Nanobody variants against a bacterial ribonuclease P protein

An isoleucine just short of the C terminus, followed only by a lysine and an arginine, marked the binding site on the target, the protein component of bacterial ribonuclease P. The rest of the site lay mostly on helices. The binder was a 126-residue nanobody. All structures and outcomes described here came from computation, and none from experiment.

Target sequence: MTVVSNRLSQQMRLRKSFEFKEVKERGMRFRDNALWVQGYVDESIDHSKVGIIATKRLGGAVQRNLAKRRIRELFRQSQYLIKPGSHIVVLPRTDSLSLPFGELQKRFLKLIGKTFIKR

Starting nanobody: QVQLVESGGGLVQPGGSLRLSCAASGFSDGSFSPLMMGWFRQAPGQGLEAVAAILVFVGITYYADSVKGRFTISRDNSKNTLYLQMNSLRAEDTAVYYCAAIALQQGSRGLRFQYWGQGTLVTVSS

Co-folded model of the target and the binder:
């Protein structure tokens, strides 16, 4: 297995408020104490989109930016495992800030595994 | 340090079966926590071919088309051991088989098999 790209493309990012609203309205919900995940699969499109909601409950801008960077890294490392057409929003919880990255990765993969990982 | 040690190779007749094992030990804190494990093979004069892989935490398995229906990858989490059950063996399955792993990582390397065993030879011949 060869890693082709180390960055998450801009086309894979949810950007517009309507896109986040669609995930909120259509998405299945998967949760643990560190991460909330919501998403759906649209088989009519051939690429995935991902978004992060880091609320002020995480703390200040430093904490929120750290949470976002860690979640983007999870998406980047997993991007070739994710089903085409997946629209996924991740809401990191306060408990996620203290987890080692490997544990955060394990939890992320378990939460997305039933619905969003290619078979 | 991480070690992967294969066993179970040998000589077998066409149509026969073998089970390969891969004992995994030691990521730097004394526990092994793989993200993905897999089996690769290399026949004489050929490139390396992915045979099967398992995404450890969710149990999703992947197979090369050439082995689907004949080979089964599995893992015993309690023993940190990866298996490859090979049934209905054919001469073209003759190769050195390697166990490989992607560990849970801190860093930017992405999904790349970083840990490799030394291989075990499987010969399918009359």
């Amino acid at each position: 297995m060869t890693v082709v790209s180390n960055r998450l493309s801009q086309q894979m990012r949810l950007r517009k408020s309507f896109e986040f609203k669609e995930v909120k309205e259509r998405g299945m919900r998967f949760r643990d104490n560190a991460l909330w995940v919501q998403g759906y699969v649209d088989e009519s499109i051939d690429h995935s989109k991902v978004g992060i909601i880091a609320t002020k409950r995480l703390g200040g801008a430093v904490q929120r930016n750290l949470a976002k960077r860690r979640i983007r890294e999870l998406f980047r490392q997993s991007q070739y495992l994710i089903k085409p057409g997946s629209h996924i929003v991740v809401l990191p919880r306060t408990d996620s800030l203290s987890l080692p990255f490997g544990e955060l990765q394990k939890r992320f993969l378990k939460l997305i595994g039933k619905t969003f990982i290619k078979r | 340090q991480v070690q992967l040690v294969e066993s179970g190779g040998g000589l077998v007749q066409p149509g026969g079966s073998l089970r390969l094992s891969c004992a995994a030990s030691g990521f730097s804190d004394g526990s092994f926590s793989p993200l993905m494990m897999g089996w690769f093979r290399q026949a004489p004069g050929q490139g390396l071919e992915a045979v099967a892989a398992i995404l450890v935490f969710v149990g999703i398995t992947y197979y090369a088309d050439s082995v689907k229906g004949r080979f089964t990858i599995s893992r015993d989490n309690s023993k940190n051991t990866l298996y490859l059950q090979m049934n209905s063996l054919r001469a073209e399955d003759t190769a050195v088989y390697y166990c490989a792993a992607i560990a849970l990582q801190q860093g930017s390397r992405g999904l790349r098999f970083q840990y490799w065993g030394q291989g075990t030879l499987v010969t399918v011949s009359s």

Residues were numbered sequentially along each chain, without an antibody scheme. Each substitution was made in the best design so far, called the parent, and compared with it.

Trial 1. Versus the parent, I102F was predicted to bind worse. I102 in CDR3 had no steady contact with the target, yet the variant could not be placed confidently. No lost contact explained this, though the larger ring may have disturbed the loop's shape.

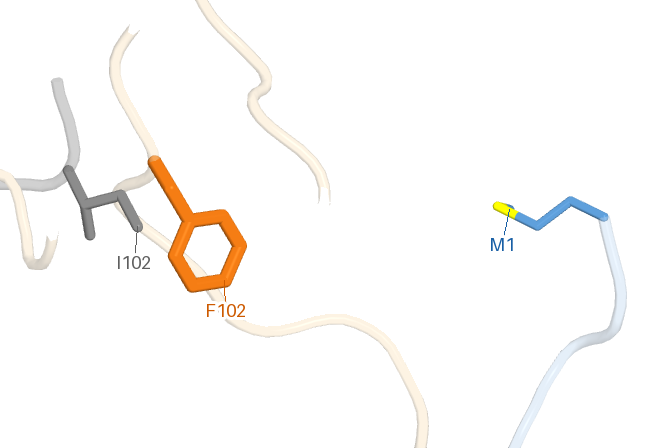
I102F with target M1, showing the old side chain in gray, the new one in orange and the target in blue. These views use one predicted model apiece and draw its polar contacts as dashes; the text goes by what most predictions agree on, which may be fewer bonds.

Trial 2. The S108H variant kept its predicted affinity. S108 in CDR3 only grazed target N6, E73 and Q77, whereas histidine made a backbone hydrogen bond to target R76. The bond brought no clear advantage, and serine stayed.

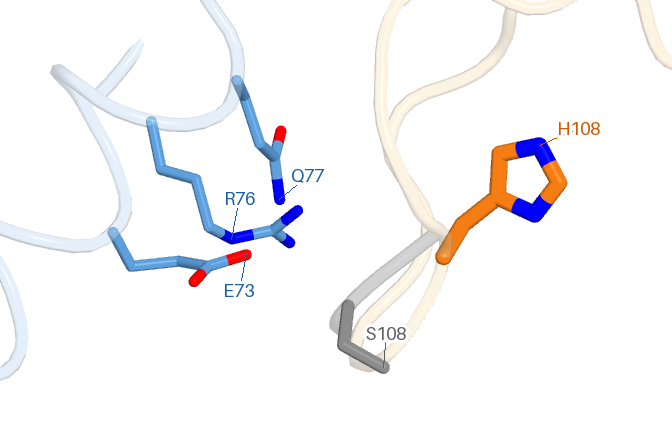
S108H with target E73, R76 and Q77.

Trial 3. R109I left the modelled complex about as stable as before. The CDR3 arginine had no lasting target contact, and isoleucine merely brushed target N6, while binder F57 gained packing against target L109. The charge seemed to matter little here, and the substitution was not kept.

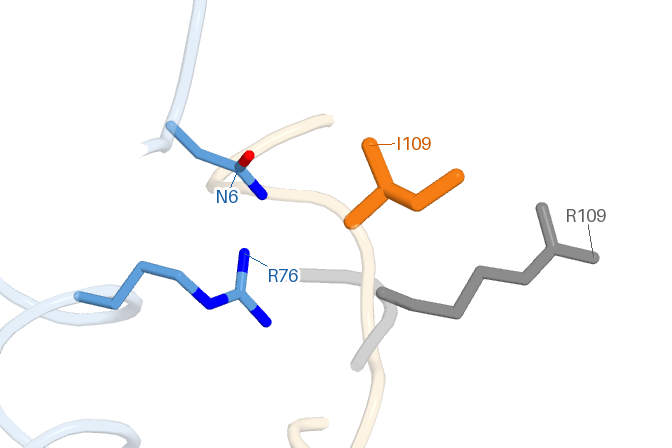
R109I with target N6 and R76.

Trial 4. Where L35D was made, predicted affinity fell sharply. L35 in CDR1 had lightly touched target Q105 and L109, and the variant had no reliable binding geometry. A carboxylate is costly to strip of water and probably suited the neighboring target leucine poorly.

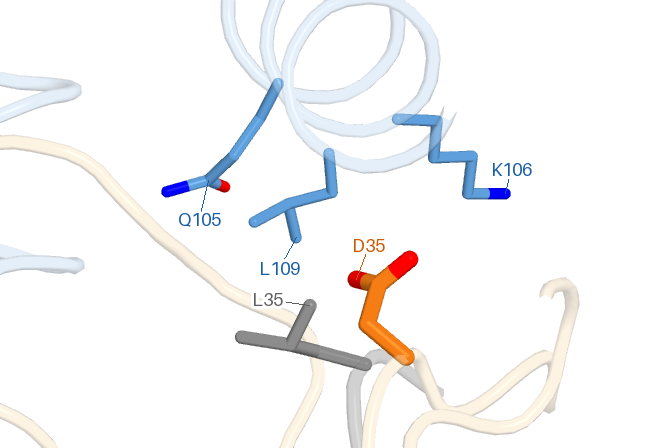
L35D with target Q105, K106 and L109.

Trial 5 concerned L35S. It hurt predicted binding badly, again leaving the placement uncertain. Serine is neutral, so charge alone could not account for both results. Both replacements were smaller and more polar than leucine, suggesting that its nonpolar bulk mattered, either against target L109 or in supporting the binder's own loops.

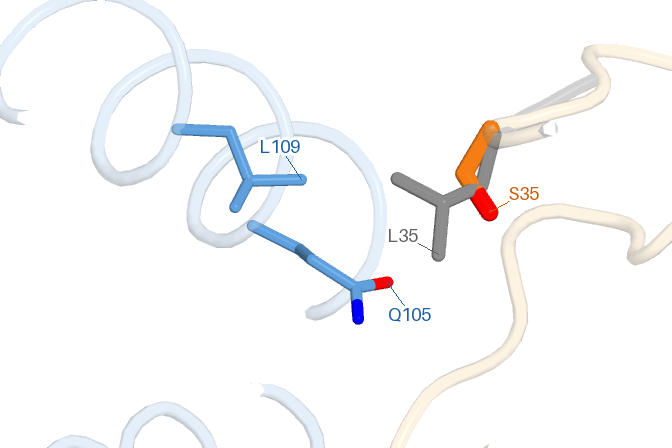
L35S laid onto the parent's pose, with target Q105 and L109.

Trial 6. Compared with the parent, S108D was expected to bind about equally well. Serine's glancing contacts gave way to similarly faint ones with target N6 and R76. No salt bridge to that arginine appeared, and the parent stood.

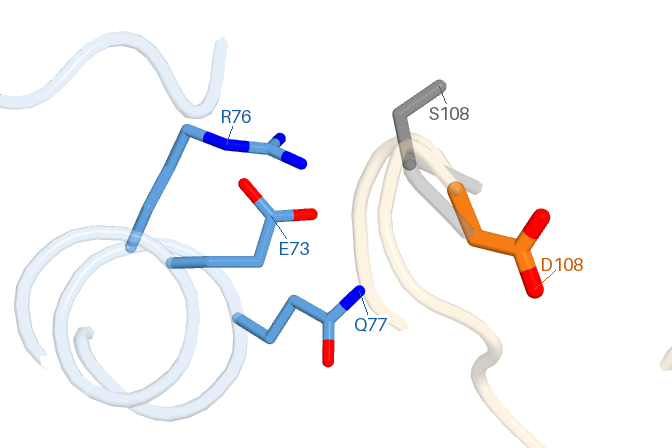
S108D with target E73, R76 and Q77.

Trial 7. The I60L variant lost predicted affinity. I60 in CDR2 had rested against target I117 and R119, and with leucine no dependable complex emerged. The two side chains share size and nonpolar character, so the fit probably depended on isoleucine's branching close to the backbone.

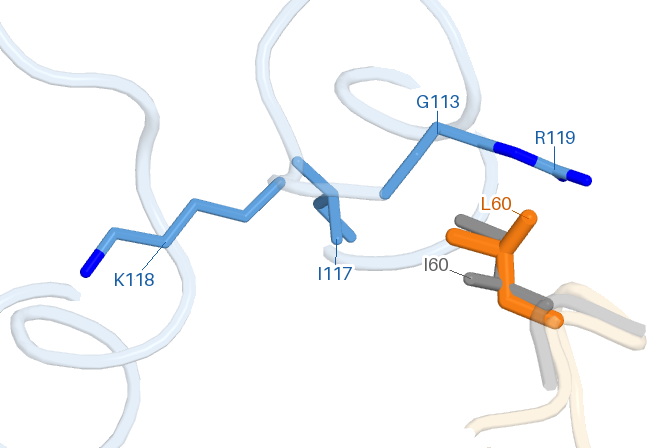
I60L with target G113, I117, K118 and R119.

Trial 8. F57R strongly destabilized the modelled complex. The CDR2 ring had lain against target K106, whose long hydrocarbon stem offers a nonpolar surface. The variant could not be positioned reliably, perhaps because it lost that packing and brought positive charge to a lysine-rich helix.

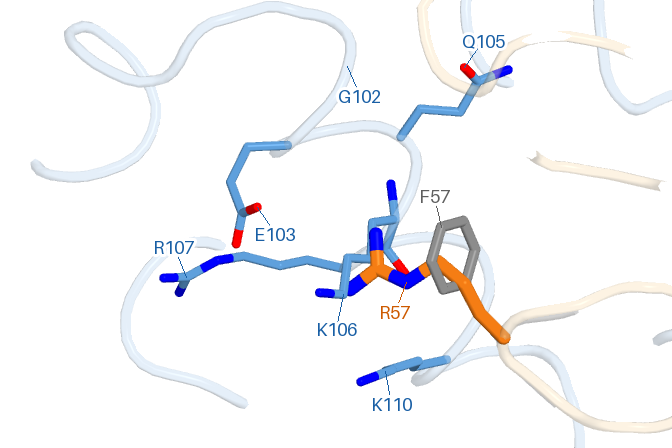
F57R laid onto the parent's pose, with target residues including Q105, K106 and K110.

Trial 9. With L55V, computed affinity dropped steeply. L55 in CDR2 had spanned target L81 and I117, and the valine variant found no convincing pose. Valine is also nonpolar but one carbon shorter, so reach into this hydrophobic patch appeared to be important.

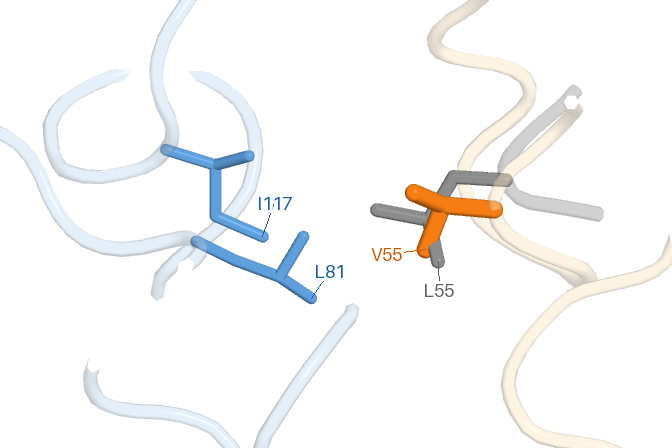
L55V with target L81 and I117.

Trial 10 turned to F57Q. It greatly weakened predicted binding, and the packing on target K106 gave way to an uncertain arrangement. Since neutral glutamine also fared badly, loss of the large nonpolar ring was a likelier common cause at this position than charge repulsion.

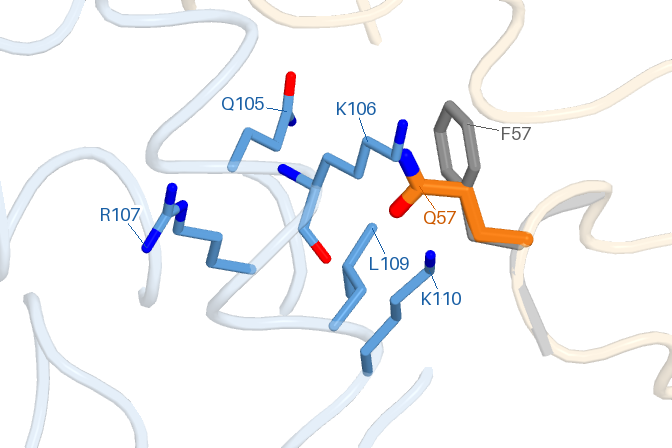
F57Q laid onto the parent's pose, with target residues including K106, L109 and K110.

Trial 11. Against the parent, L104D was predicted to bind worse. L104 in CDR3 had leaned on target Q105, and the aspartate variant had no well-defined placement. A short, charged side chain was presumably a poor replacement for leucine against the helix.

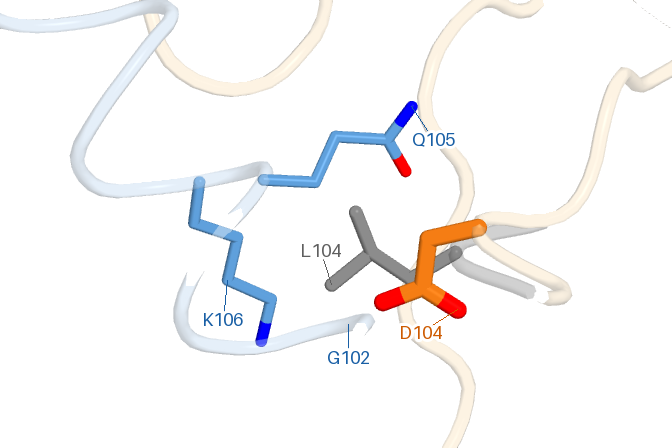
L104D with target G102, Q105 and K106.

Trial 12. The S108T variant roughly held its computed affinity. Threonine made a backbone hydrogen bond to target N6, which serine had only skimmed. The position looked tolerant, and the starting design remained the parent.

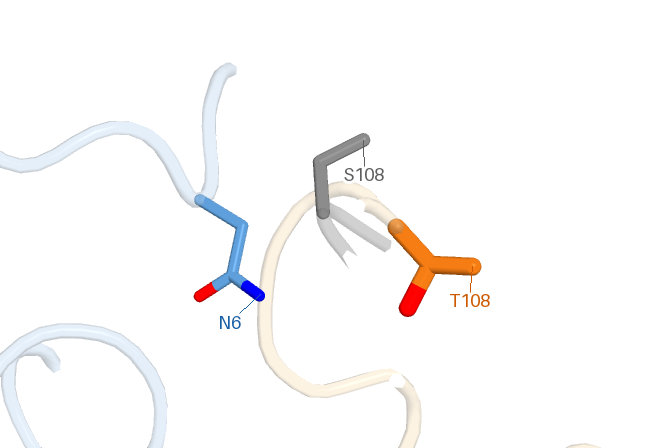
S108T with target N6, the parent laid onto the variant's pose.

Trial 13. The binder substitution Q105R stabilized the predicted complex. This CDR3 glutamine had no steady target contact, whereas R105 made a backbone hydrogen bond to target Q77. Binder F57 gained packing on target Q105 and L109, and binder Q106 on target F101, while binder L104 lost its contact with target Q105. The scattered changes suggested that the loops had settled differently, with no evident role for the new charge. This variant became the parent.

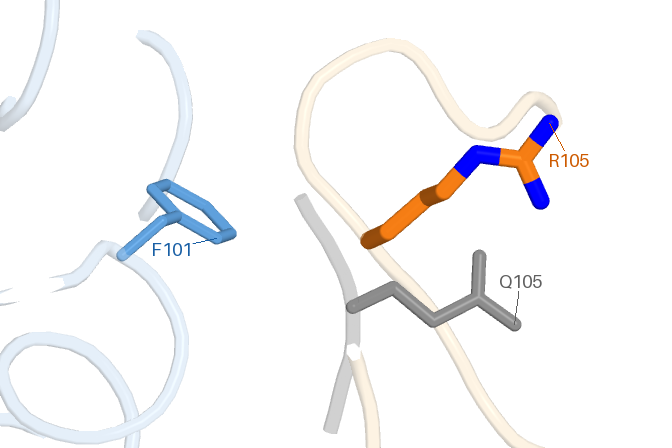
Binder Q105R with target F101.

Trial 14. Where Y62E was introduced, expected affinity plunged. Y62 in CDR2 had hydrogen-bonded to the backbone of target K118 and packed against target R119, and the variant gave no trustworthy pose. Glutamate complements that basic tail in charge, but apparently could not replace tyrosine's ring and hydrogen-donating hydroxyl.

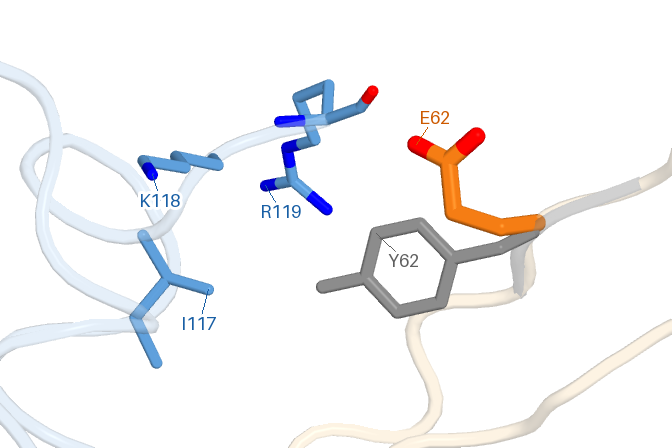
Y62E laid onto the parent's pose, with target I117, K118 and R119.

Trial 15 examined R105G. It helped predicted binding. The position's backbone hydrogen bond moved from target Q77 to target Q105, and binder L104 gained packing on target G102 and Q105. Meanwhile binder F57 lost contact with target Q105 and L109, and binder V58 with target K110. Arginine's side chain was evidently dispensable. Both replacements for glutamine may have worked by bringing the backbone against the target, with flexible glycine doing so more easily. G105 was carried forward.

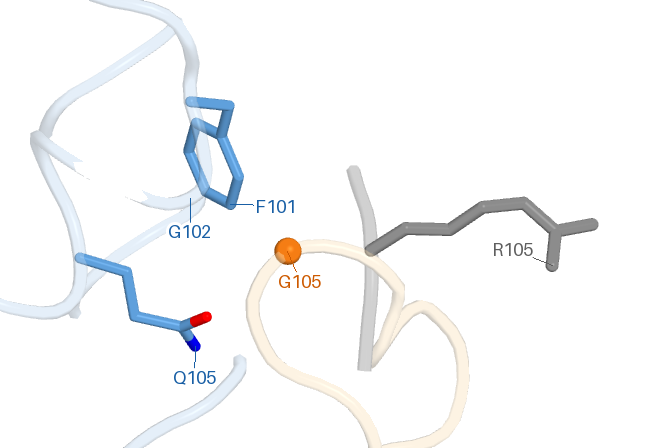
R105G with target F101, G102 and Q105.

Trial 16. Relative to the new parent, I60Y was computed to bind worse. Tyrosine retained the packing on target I117 and R119, and added both packing on target G113 and a hydrogen bond to its backbone. These contacts did not explain the loss. Together with I60L, the result suggested a preference for isoleucine's shape, and I60 stayed.

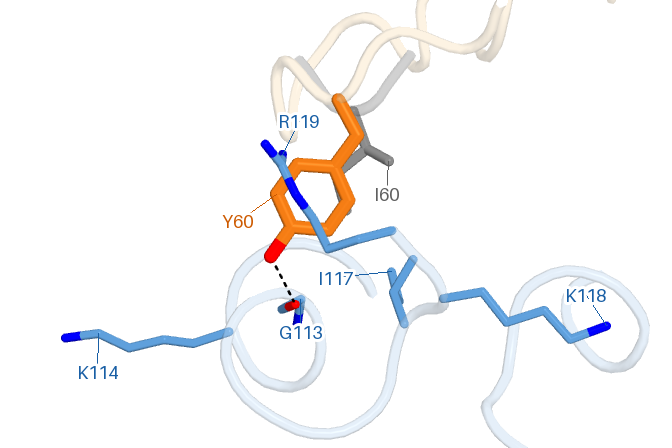
I60Y with target G113, K114, I117, K118 and R119.

Trial 17. The S108T variant, now on the G105 background, again kept its predicted affinity. In this parent S108 made a backbone hydrogen bond to target R76, and threonine made one to target N6 instead. The exchange seemed even, and serine was retained.

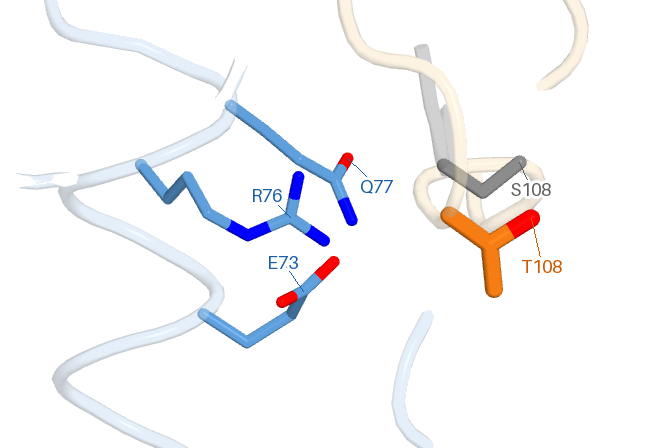
S108T with target E73, R76 and Q77.

Trial 18. G107L made the modelled complex more stable. G107 in CDR3 had offered a backbone hydrogen bond to target Q77. Leucine preserved it and added packing against target Q77 and L81, plausibly covering more of the patch that binder L55 also touched. Binder G105 gained a backbone hydrogen bond to target Q77, while binder L104 lost its packing on target Q105. The substitution was kept.

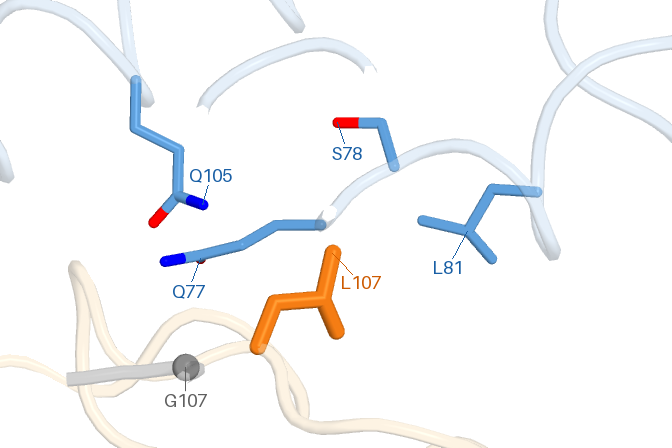
G107L with target Q77, S78, L81 and Q105.

That variant was the best design overall. It differed from the start by Q105G and G107L and was predicted to bind far better, although confidence in its modelled interface was only moderate.

Final nanobody: QVQLVESGGGLVQPGGSLRLSCAASGFSDGSFSPLMMGWFRQAPGQGLEAVAAILVFVGITYYADSVKGRFTISRDNSKNTLYLQMNSLRAEDTAVYYCAAIALGQLSRGLRFQYWGQGTLVTVSS

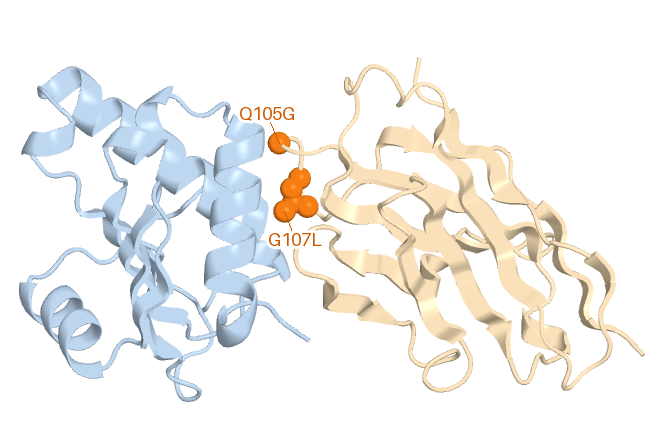
The final complex, with the target in pale blue, the binder in pale orange and the positions changed from the start as orange spheres.

The predictions favored a binder that met this target with well-fitted nonpolar and aromatic side chains, despite the site's many positive charges. CDR2 carried much of the interface. The preferred residues were leucine at 55 to reach target L81 and I117, phenylalanine at 57 against target K106 and K110, isoleucine at 60 against target I117 and R119, and tyrosine at 62 to bond to the target K118 backbone. Leucine was also favored at binder position 35, beside target L109, and at 104, beside target G102. Binder V58 and L111 added packing but were never varied.

In CDR3, the models favored glycine at 105, with backbone hydrogen bonds to target Q77 and Q105, and leucine at 107 against target Q77 and L81. Binder positions 108 and 109 tolerated every replacement tried, without benefit. The predictions argued against polar or charged replacements at binder positions 35 and 57, acidic ones at 62 and 104, shortening L55, reshaping I60 and enlarging I102. Neither an opposite charge nor extra contacts alone guaranteed better predicted binding.